Engineering a nanobody against a bacterial isochorismatase-like domain-containing protein

The nanobody covered a surface of its target, a bacterial isochorismatase-like domain-containing protein, formed mostly by loops and the adjoining parts of helices. Three separate stretches of the chain met there, presenting prolines, leucines and aromatic rings among polar and charged groups.

Target sequence: MNALMVIDLLKDFLEPQGALYCGEAARQIIPFVTAKVTEFRQKEQPVIFIMDAHQKDDLEFNRFPVHCLAGSWGAELIDDLADQAEEYALAKKIFKQRYSGFYGTPLAENLRELAPEEVQVVGVCTNICVLYTVEELCNRDYKVVVYRQGVASFDLQAHNWALAQMESVLGTNVL

Starting nanobody: QVQLQESGGGLVQAGGSLRLSCAASGNADSLVLMGWYRQAPGKEREFVAAINYEGYTNYADSVKGRFTISRDNAKNTVYLQMNSLKPEDTAVYYCASILGGYWGQGTQVTVSS

Backbone model:
């Protein structure tokens, strides 16, 4: 059994009016990500949505504009994924307040319970939340796949560097 | 890879206006989300306003309705129009490539009572 991890496919990152919009290149992953979620749903395999969800007084906002406030429009999954996340019984939402999907969340416990043979990763941004979450997956000895067509960043050079880092140093299978 | 040059700061009386400019150059990926931060003496730097390449804006609550951020993508220049200035707006104002992590040198804005 495999698990799909979908990182930060949220309106503040992927809609042009979003507070931390990552640019048009990042939107290009949406068809691949939606197809992959559908594939996992058809195979009755778990899908984990990792979702940035801050409180208004978060110290991160000293560095970034206010974004992904819990309960706000910006913290919602993009419309292309919202129905699947609500309707699929094996979909799980994990809310985070930092870069890694593990920090301060039940993700580690949830993954131990699922015991997936392989964790497949899509999301944004490749060099930030994706990289730091993949690093923690690898520290826990999970077999990890990262899909090139399913990850993006606002910065192409950082994107390419992060993919190489995940492959050559972390030992992930970058497809 | 990104160079940011602020201008337009100065001394102004309370209730007055100033317009800051930020000339940007370098890697276009890093210029997608541009903004302004400010730092008063003895305080942490705080977010003021941001604008993305498409023209959508975001503002700190303390400046909403008084400040307007805009950009000219052809000139790679970002502007901050500051109206109804108050003494508490006194700070060094920094232009930023927010996602790229680049900062300008800052320009002083002083609002006298």
């Amino acid at each position: 059994m495999n698990a799909l991890m979908v990182i930060d496919l949220l309106k503040d990152f992927l809609e042009p009016q979003g507070a931390l919009y990552c640019g048009e290149a990042a939107r290009q992953i949406i068809p691949f990500v939606t197809a992959k979620v559908t594939e996992f749903r058809q195979k009755e395999q778990p899908v984990i949505f990792i979702m940035d969800a801050h409180q208004k007084d978060d110290l991160e906002f000293n560095r970034f504009p206010v974004h992904c406030l819990a309960g706000s429009w910006g913290a919602e999954l993009i419309d292309d994924l919202a129905d699947q996340a609500e309707e699929y019984a094996l979909a799980k939402k994990i809310f985070k307040q930092r870069y890694s999907g593990f920090y301060g969340t039940p993700l580690a416990e949830n993954l131990r319970e699922l015991a997936p043979e392989e964790v497949q990763v899509v999301g944004v941004c490749t060099n930030i939340c994706v990289l730091y979450t993949v690093e923690e997956l690898c520290n826990r000895d999970y077999k990890v796949v990262v899909y090139r067509q399913g990850v993006a960043s606002f910065d192409l050079q950082a994107h390419n560097w992060a993919l190489a880092q995940m492959e050559s140093v972390l030992g992930t299978n970058v497809l | 890879q990104v160079q940011l040059q602020e201008s337009g700061g100065g001394l102004v009386q309370a209730g007055g206006s100033l317009r800051l400019s930020c000339a940007a150059s370098g890697n276009a990926d890093s210029l997608v989300l541009m903004g302004w931060y400010r730092q008063a003496p003895g305080k942490e730097r705080e977010f003021v306003a941001a604008i993305n390449y498409e023209g959508y804006t975001n503002y700190a609550d303390s400046v909403k309705g008084r400040f307007t951020i805009s950009r000219d993508n052809a000139k790679n220049t970002v502007y901050l129009q500051m109206n109804s200035l108050k003494p508490e707006d006194t700070a060094v104002y920094y232009c930023a490539s927010i996602l790229g992590g680049y900062w300008g040198q800052g320009t002083q804005v002083t609002v006298s009572s």

Residues are numbered sequentially along each chain, not by an antibody scheme. In the starting model, the binder's CDR1 reached target L20, D155 and L156, CDR2 lay against target P16 and Q17, and CDR3 met target P65 and F154. The framework also contacted target N62, R63 and P65. All structures and effects described here came from computation, and none was measured experimentally. Each candidate was made from, and compared with, the best design so far, called the parent.

1. The candidate G55L/L99M was expected to be a stronger binder than the starting design. In CDR3, L99 had rested on target F154, whereas the longer, more flexible methionine reached both F64 and F154. Position 55 in CDR2 had no lasting contact before or after. Elsewhere, binder L33 gained target F154 and binder E54 gained target P16, while binder D29 left the like-charged target D155 and lost its hydrogen bond to the target L156 backbone. Both substitutions were carried forward, although this comparison could not separate their effects.

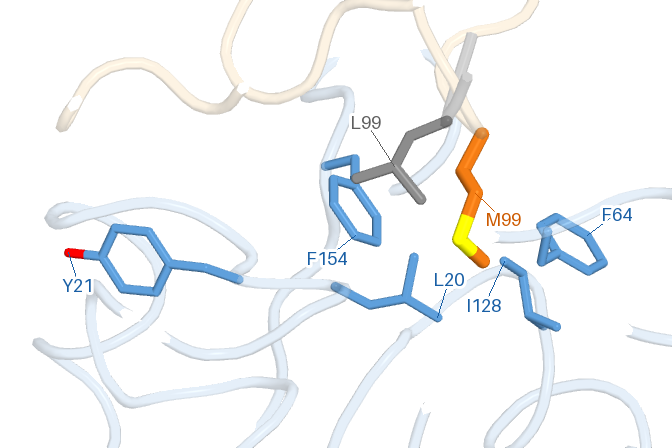
The L99M substitution, with the old side chain in gray, the new one in orange and target L20, Y21, F64, I128 and F154 in blue. Dashes in these pictures mark polar contacts in a single prediction; only those that persist from model to model count as bonds in the text.

2. Together, L33Y/E54Q/I98V were predicted to be very harmful. In the parent, L33 lay against target L20 and F154, E54 against target P16, and I98 only grazed target F64 and F154. The candidate could not be placed reliably on the target, so no new contacts were available to explain the loss.

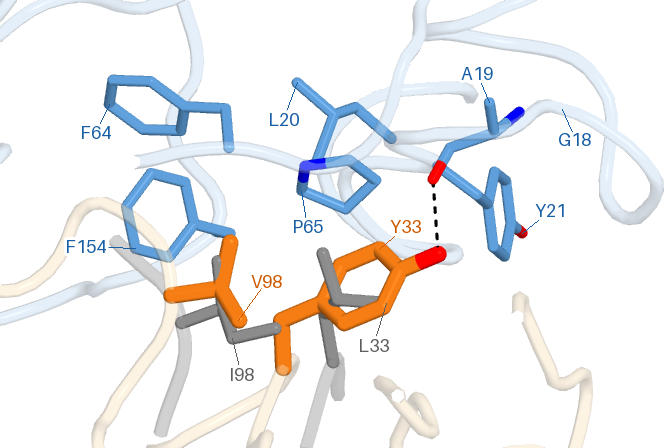
L33Y and I98V near target L20, Y21, F64, P65 and F154.

3. The single CDR3 substitution G100A was predicted to be helpful. Glycine had brushed target D155, and alanine brushed F154 as well, while nearby binder Y102 gained a hydrogen bond to target D155. With so little direct contact, the benefit may have come from alanine restricting the loop's backbone. This candidate became the parent.

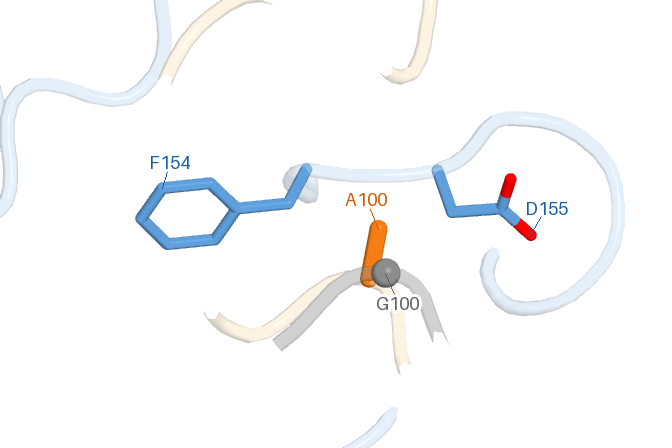
G100A beside target F154 and D155.

4. A much weaker binder was expected from V32I/Y56F/Y102R. Position 32 still met target G23, and position 56 still met target P16 and Q17. Arginine at 102, despite its complementary charge, kept neither the tyrosine's hydrogen bond to target D155 nor its packing there. Hydrogen bonds from binder S30 to target D155 and between the backbones of binder F47 and target N62 also disappeared. Y102R was a plausible cause, but it was not tested alone.

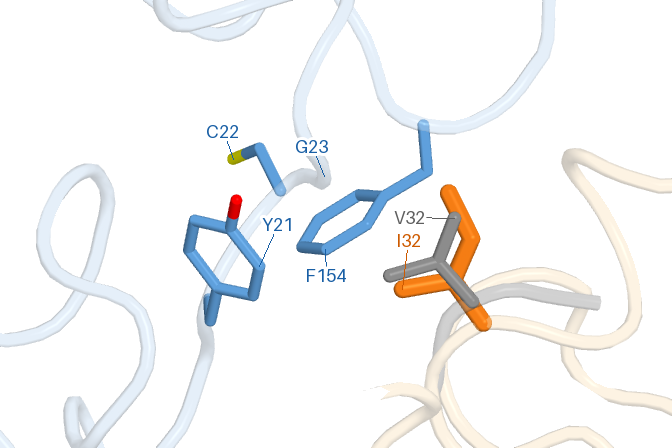
V32I with target Y21, C22, G23 and F154.

5. Restoring the original leucine with M99L was predicted to be highly harmful. Methionine in this parent touched target L20, F64 and F154, but leucine retained only F154. CDR1 also lost the contacts made by S30, V32 and L33, and its D29 returned to the acidic target D155. This reversal isolated the value of M99, whose unbranched chain probably spanned the hydrophobic patch better.

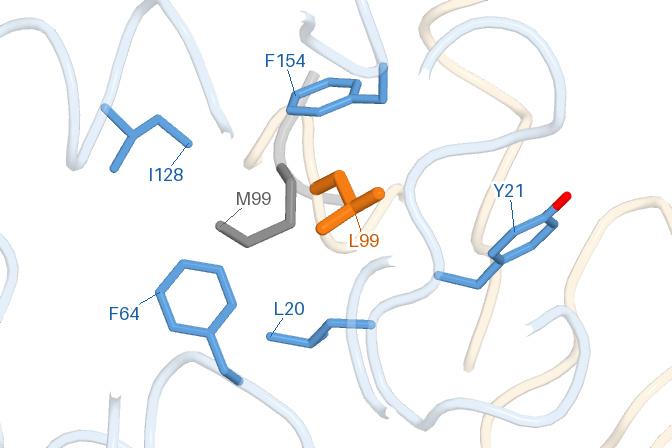
M99L among target L20, Y21, F64, I128 and F154.

6. With N52W in CDR2, the nanobody was expected to be a far weaker binder. The asparagine had formed a hydrogen bond to the backbone of target P16, and the tryptophan variant gave no dependable model of the complex. The large ring presumably could not fit where a small polar group had approached the target's main chain.

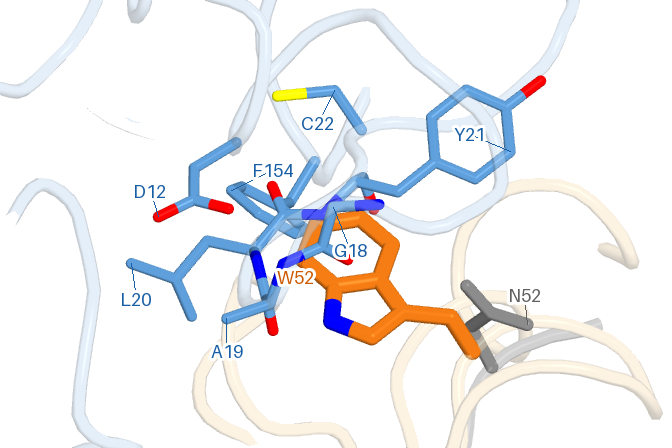
N52W, laid onto the parent's pose, with target residues including G18, A19, L20 and Y21.

7. On its own, V32I was predicted to be harmless, with no clear gain, and the parent was retained. Valine had contacted target G23, and isoleucine added C22 and F154, while binder Y102 lost its hydrogen bond to target D155. Neither V32I alone nor the loss of that bond therefore seemed sufficient to explain candidate 4.

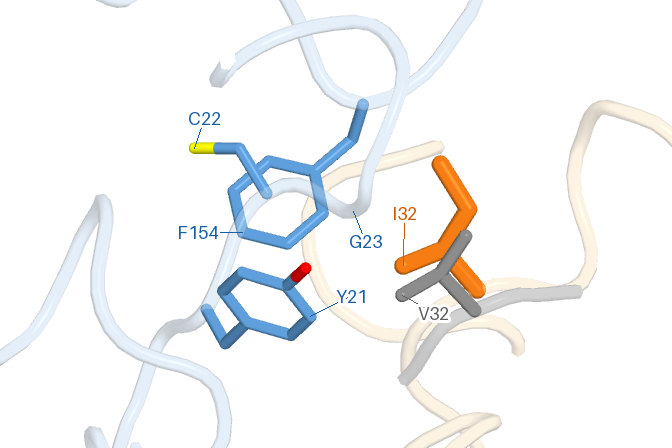
V32I alongside target Y21, C22, G23 and F154.

8. Shortening the neighboring CDR1 residue with L33V was predicted to be very harmful. Leucine had bridged target L20 and F154, whereas valine reached only L20. Binder V32 also lost target G23, and binder Y102 lost its hydrogen bond. New packing by binder E54 and I98 did not compensate, suggesting that leucine's reach across the patch mattered.

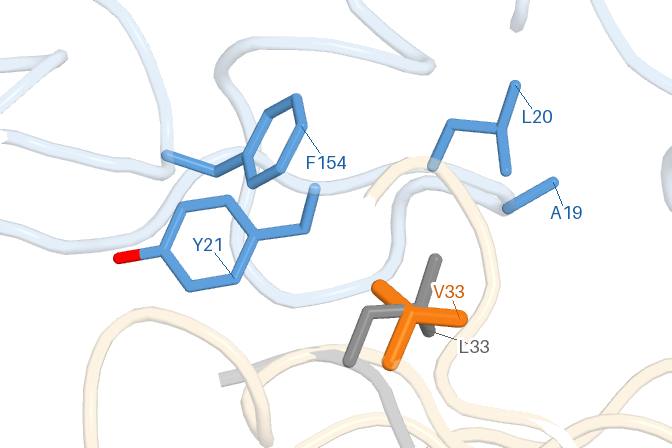
L33V next to target A19, L20, Y21 and F154.

9. The CDR3 pair I98W/M99N was expected to give a much weaker binder. Tryptophan settled against target L20, F64, I128 and F154, where isoleucine had made only glancing contacts. Asparagine at 99, however, kept only target F154, and binder L33 lost that ring. Hydrogen bonds from binder S30 and F47 went too. Extensive packing at 98 apparently could not replace the methionine, or was itself disruptive.

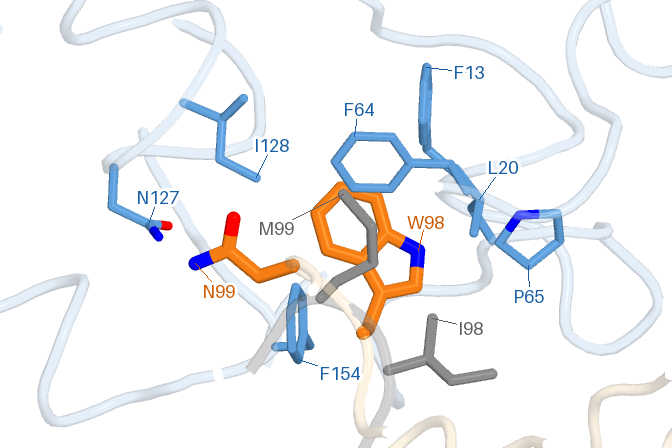
I98W and M99N with target residues including L20, F64, I128 and F154.

10. The combination A28S/D29E/Y53S was predicted to be helpful. Binder D29 had only skimmed target F154, while the longer glutamate lay against target A25 in a helix. Serine at 53 lightly touched target Y21, where tyrosine had made no stable contact, and position 28 remained free of the target. The new contact at 29 may have contributed, but no substitution could be credited individually. All three passed into the new parent.

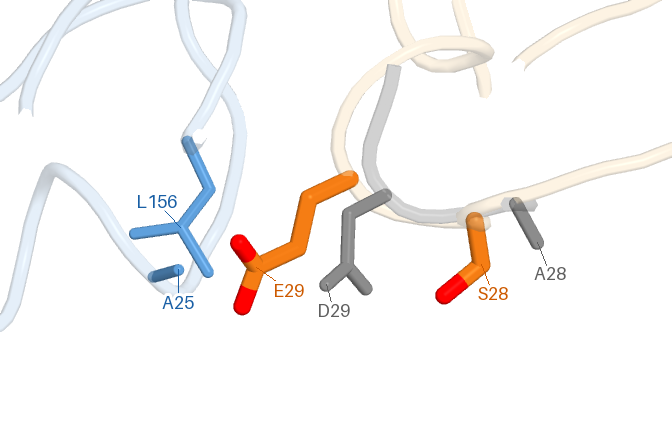
D29E and A28S with target A25 and L156.

11. The candidate carrying S30Y/E54F/Y56N was expected to be a far weaker binder. At position 30, a hydrogen bond to target D155 gave way to faint contacts along target residues 154 to 157. Binder F54 kept target P16 and added Y21, but binder N56 held only target Q17. Binder M99 also lost target L20, and binder Y102 left target D155. Loosening around this aspartate was one possible cause.

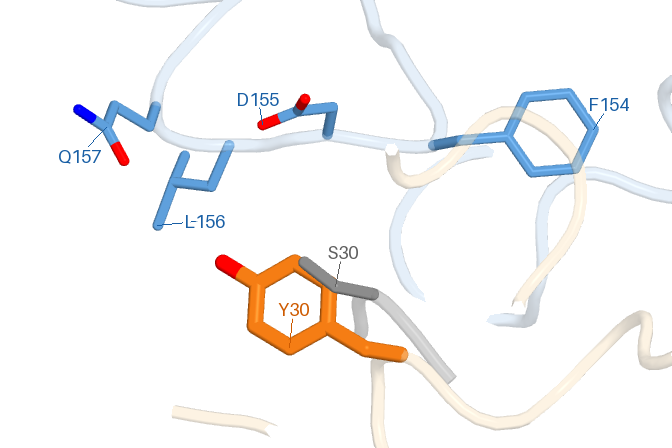
S30Y beside target F154, D155, L156 and Q157.

12. Enlarging a CDR3 side chain with A100Y was predicted to be strongly harmful. Alanine in this parent sat against target F154, while tyrosine lay on D155 instead. In CDR1, S30 lost its hydrogen bond to target D155, V32 lost target G23, and L33 lost target F154. The site seemed to have room for a methyl group, whereas a ring probably displaced the neighboring loop.

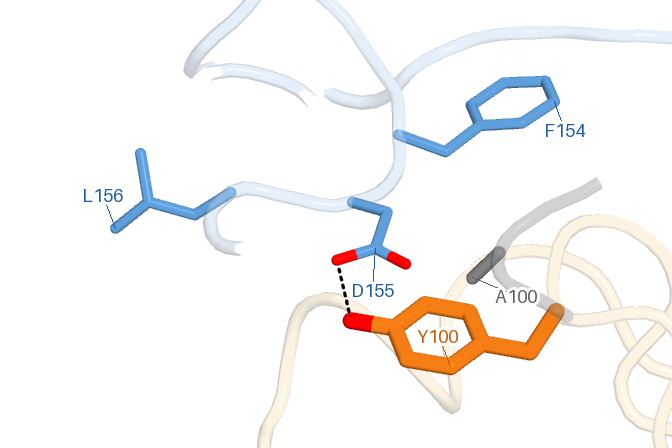
A100Y near target F154, D155 and L156.

13. A much weaker binder was expected with E29W/S53V/N58E. Position 29 moved from target A25 to F154 and D155, position 53 lost its light touch on target Y21, and position 58 exchanged target P65 for A19. Binder S30, V32 and L33 lost the same contacts as in candidate 12. The tryptophan may have competed with its CDR1 neighbors for space, although the CDR2 substitutions could also have been responsible.

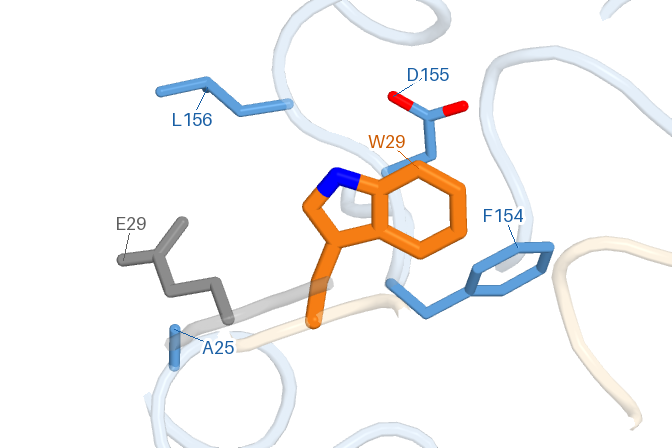
E29W with target A25, F154, D155 and L156.

14. The substitutions L33Y/N58G were predicted to be very harmful. Tyrosine kept target L20, added P65 and formed a hydrogen bond to the target A19 backbone, but no longer met F154. Glycine at 58 gave up the asparagine's contact with target P65, and binder S30 and Y102 both lost their hydrogen bonds to target D155. The new polar contact evidently did not offset these changes.

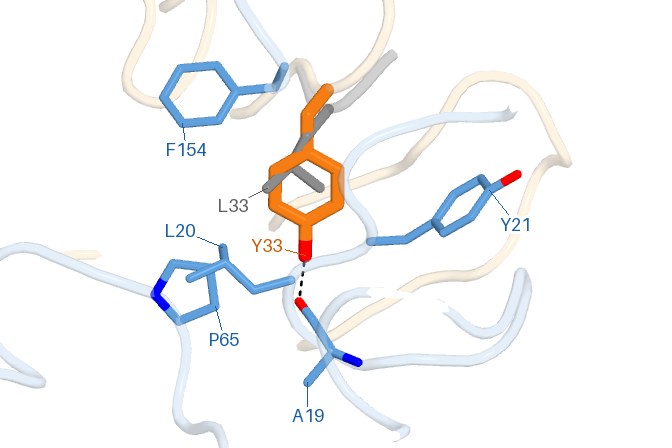
L33Y among target A19, L20, Y21, P65 and F154.

15. With L33F/I98E, the nanobody was expected to be a far weaker binder. Binder L33 had joined target L20 and F154, and binder I98 had lightly touched target F64, P65 and F154. No trustworthy arrangement of the new complex emerged. A rigid ring at 33 or a charge beside the nonpolar patch might each have been unfavorable.

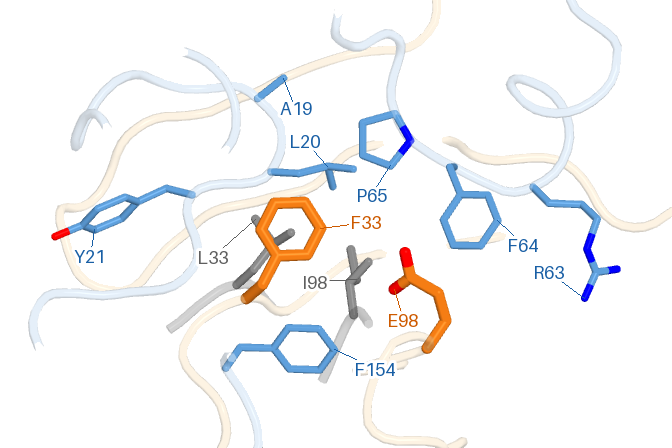
L33F and I98E near target L20, R63, F64, P65 and F154.

16. Combining S53K/E54P/A100F was predicted to be highly harmful. Lysine at 53 found no stable partner, and proline at 54 reduced the packing on target P16 to a light touch. Phenylalanine at 100 contacted target D155 as well as F154, yet binder S30, V32 and L33 again lost contacts. The resemblance to A100Y pointed to bulk at position 100, without excluding the other substitutions.

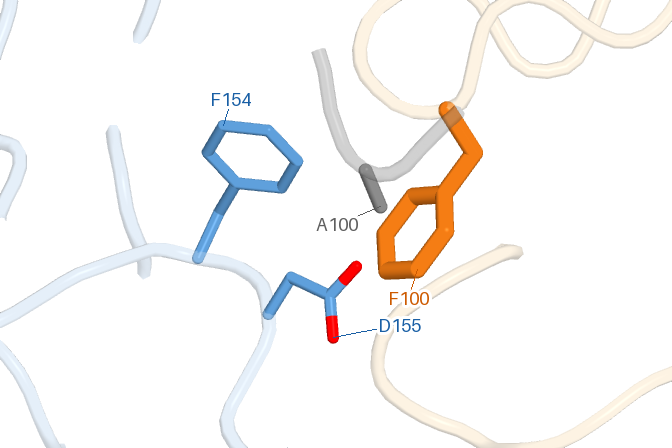
A100F beside target F154 and D155.

17. The single substitution V32Y was expected to produce a much weaker binder. Valine had nestled against target Y21 and G23, while tyrosine merely brushed target Y21, C22 and G23. The nanobody shifted, with L33 losing both target L20 and F154 and S30 losing its hydrogen bond. Since isoleucine had been tolerated, the position probably accepted a little extra volume but not a large ring.

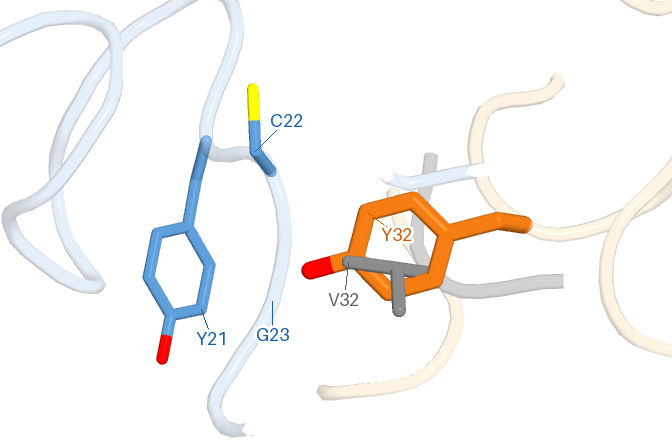
V32Y with target Y21, C22 and G23.

18. The set L33A/N58V/A100Y was predicted to be very harmful. It replaced binder residues that had contacted target L20, P65 and F154, and the resulting complex could not be modelled with confidence. The outcome agreed with the separate penalties for shortening position 33 and enlarging position 100, while the effect of N58V remained unknown.

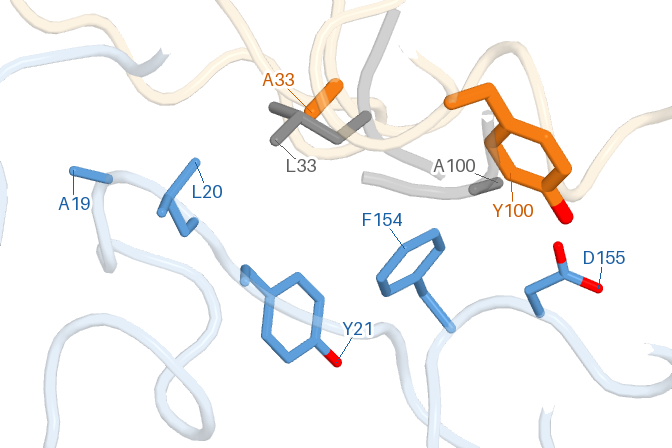
A100Y and L33A with target A19, L20, Y21, F154 and D155.

The best design was candidate 10, which carried A28S/D29E/Y53S/G55L/L99M/G100A. Its interface was modelled with confidence, and it was expected to be a much stronger binder than the starting nanobody.

Final nanobody: QVQLQESGGGLVQAGGSLRLSCAASGNSESLVLMGWYRQAPGKEREFVAAINSELYTNYADSVKGRFTISRDNAKNTVYLQMNSLKPEDTAVYYCASIMAGYWGQGTQVTVSS

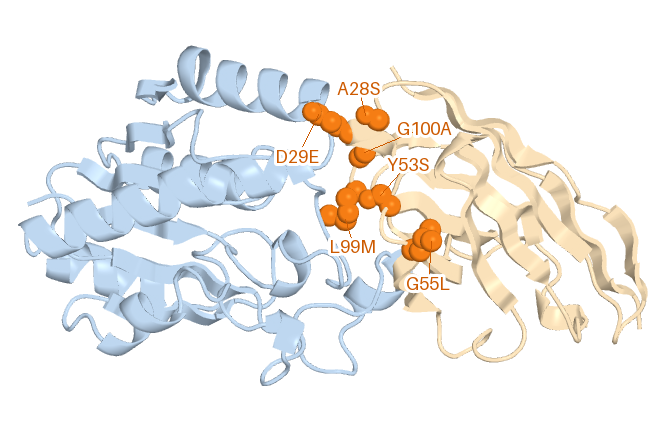
The whole final complex, with the target in pale blue, the binder in pale orange and the side chains that differ from the start as orange spheres.

The predictions favored a binder that covered the hydrophobic patch of target L20, F64 and F154 with aliphatic side chains of suitable reach, namely methionine at 99 and leucine at 33. Beside these, they favored compact residues: alanine at 100 against target F154, and valine or isoleucine at 32 against target G23. At the polar edges, the preferred design used N52 to bond to the target P16 backbone and S30 and Y102 to bond to target D155, although the latter two were never substituted alone. Binder E54 and Y56 covered target P16, and framework Y37 and F47, which were never varied, held the target stretch from N62 to P65.

The changes to avoid, according to the predictions, were large rings at binder positions 32, 52 and 100, a shorter side chain at 33 and leucine at 99. Rings at 29, 30, 33 and 98 also fared poorly, but were tried only alongside other substitutions. Several larger residues gained contacts of their own while CDR1 lost its hold around target F154 and D155, so the predictions favored preserving the joint fit of CDR1 and CDR3 over enlarging any one side chain's footprint.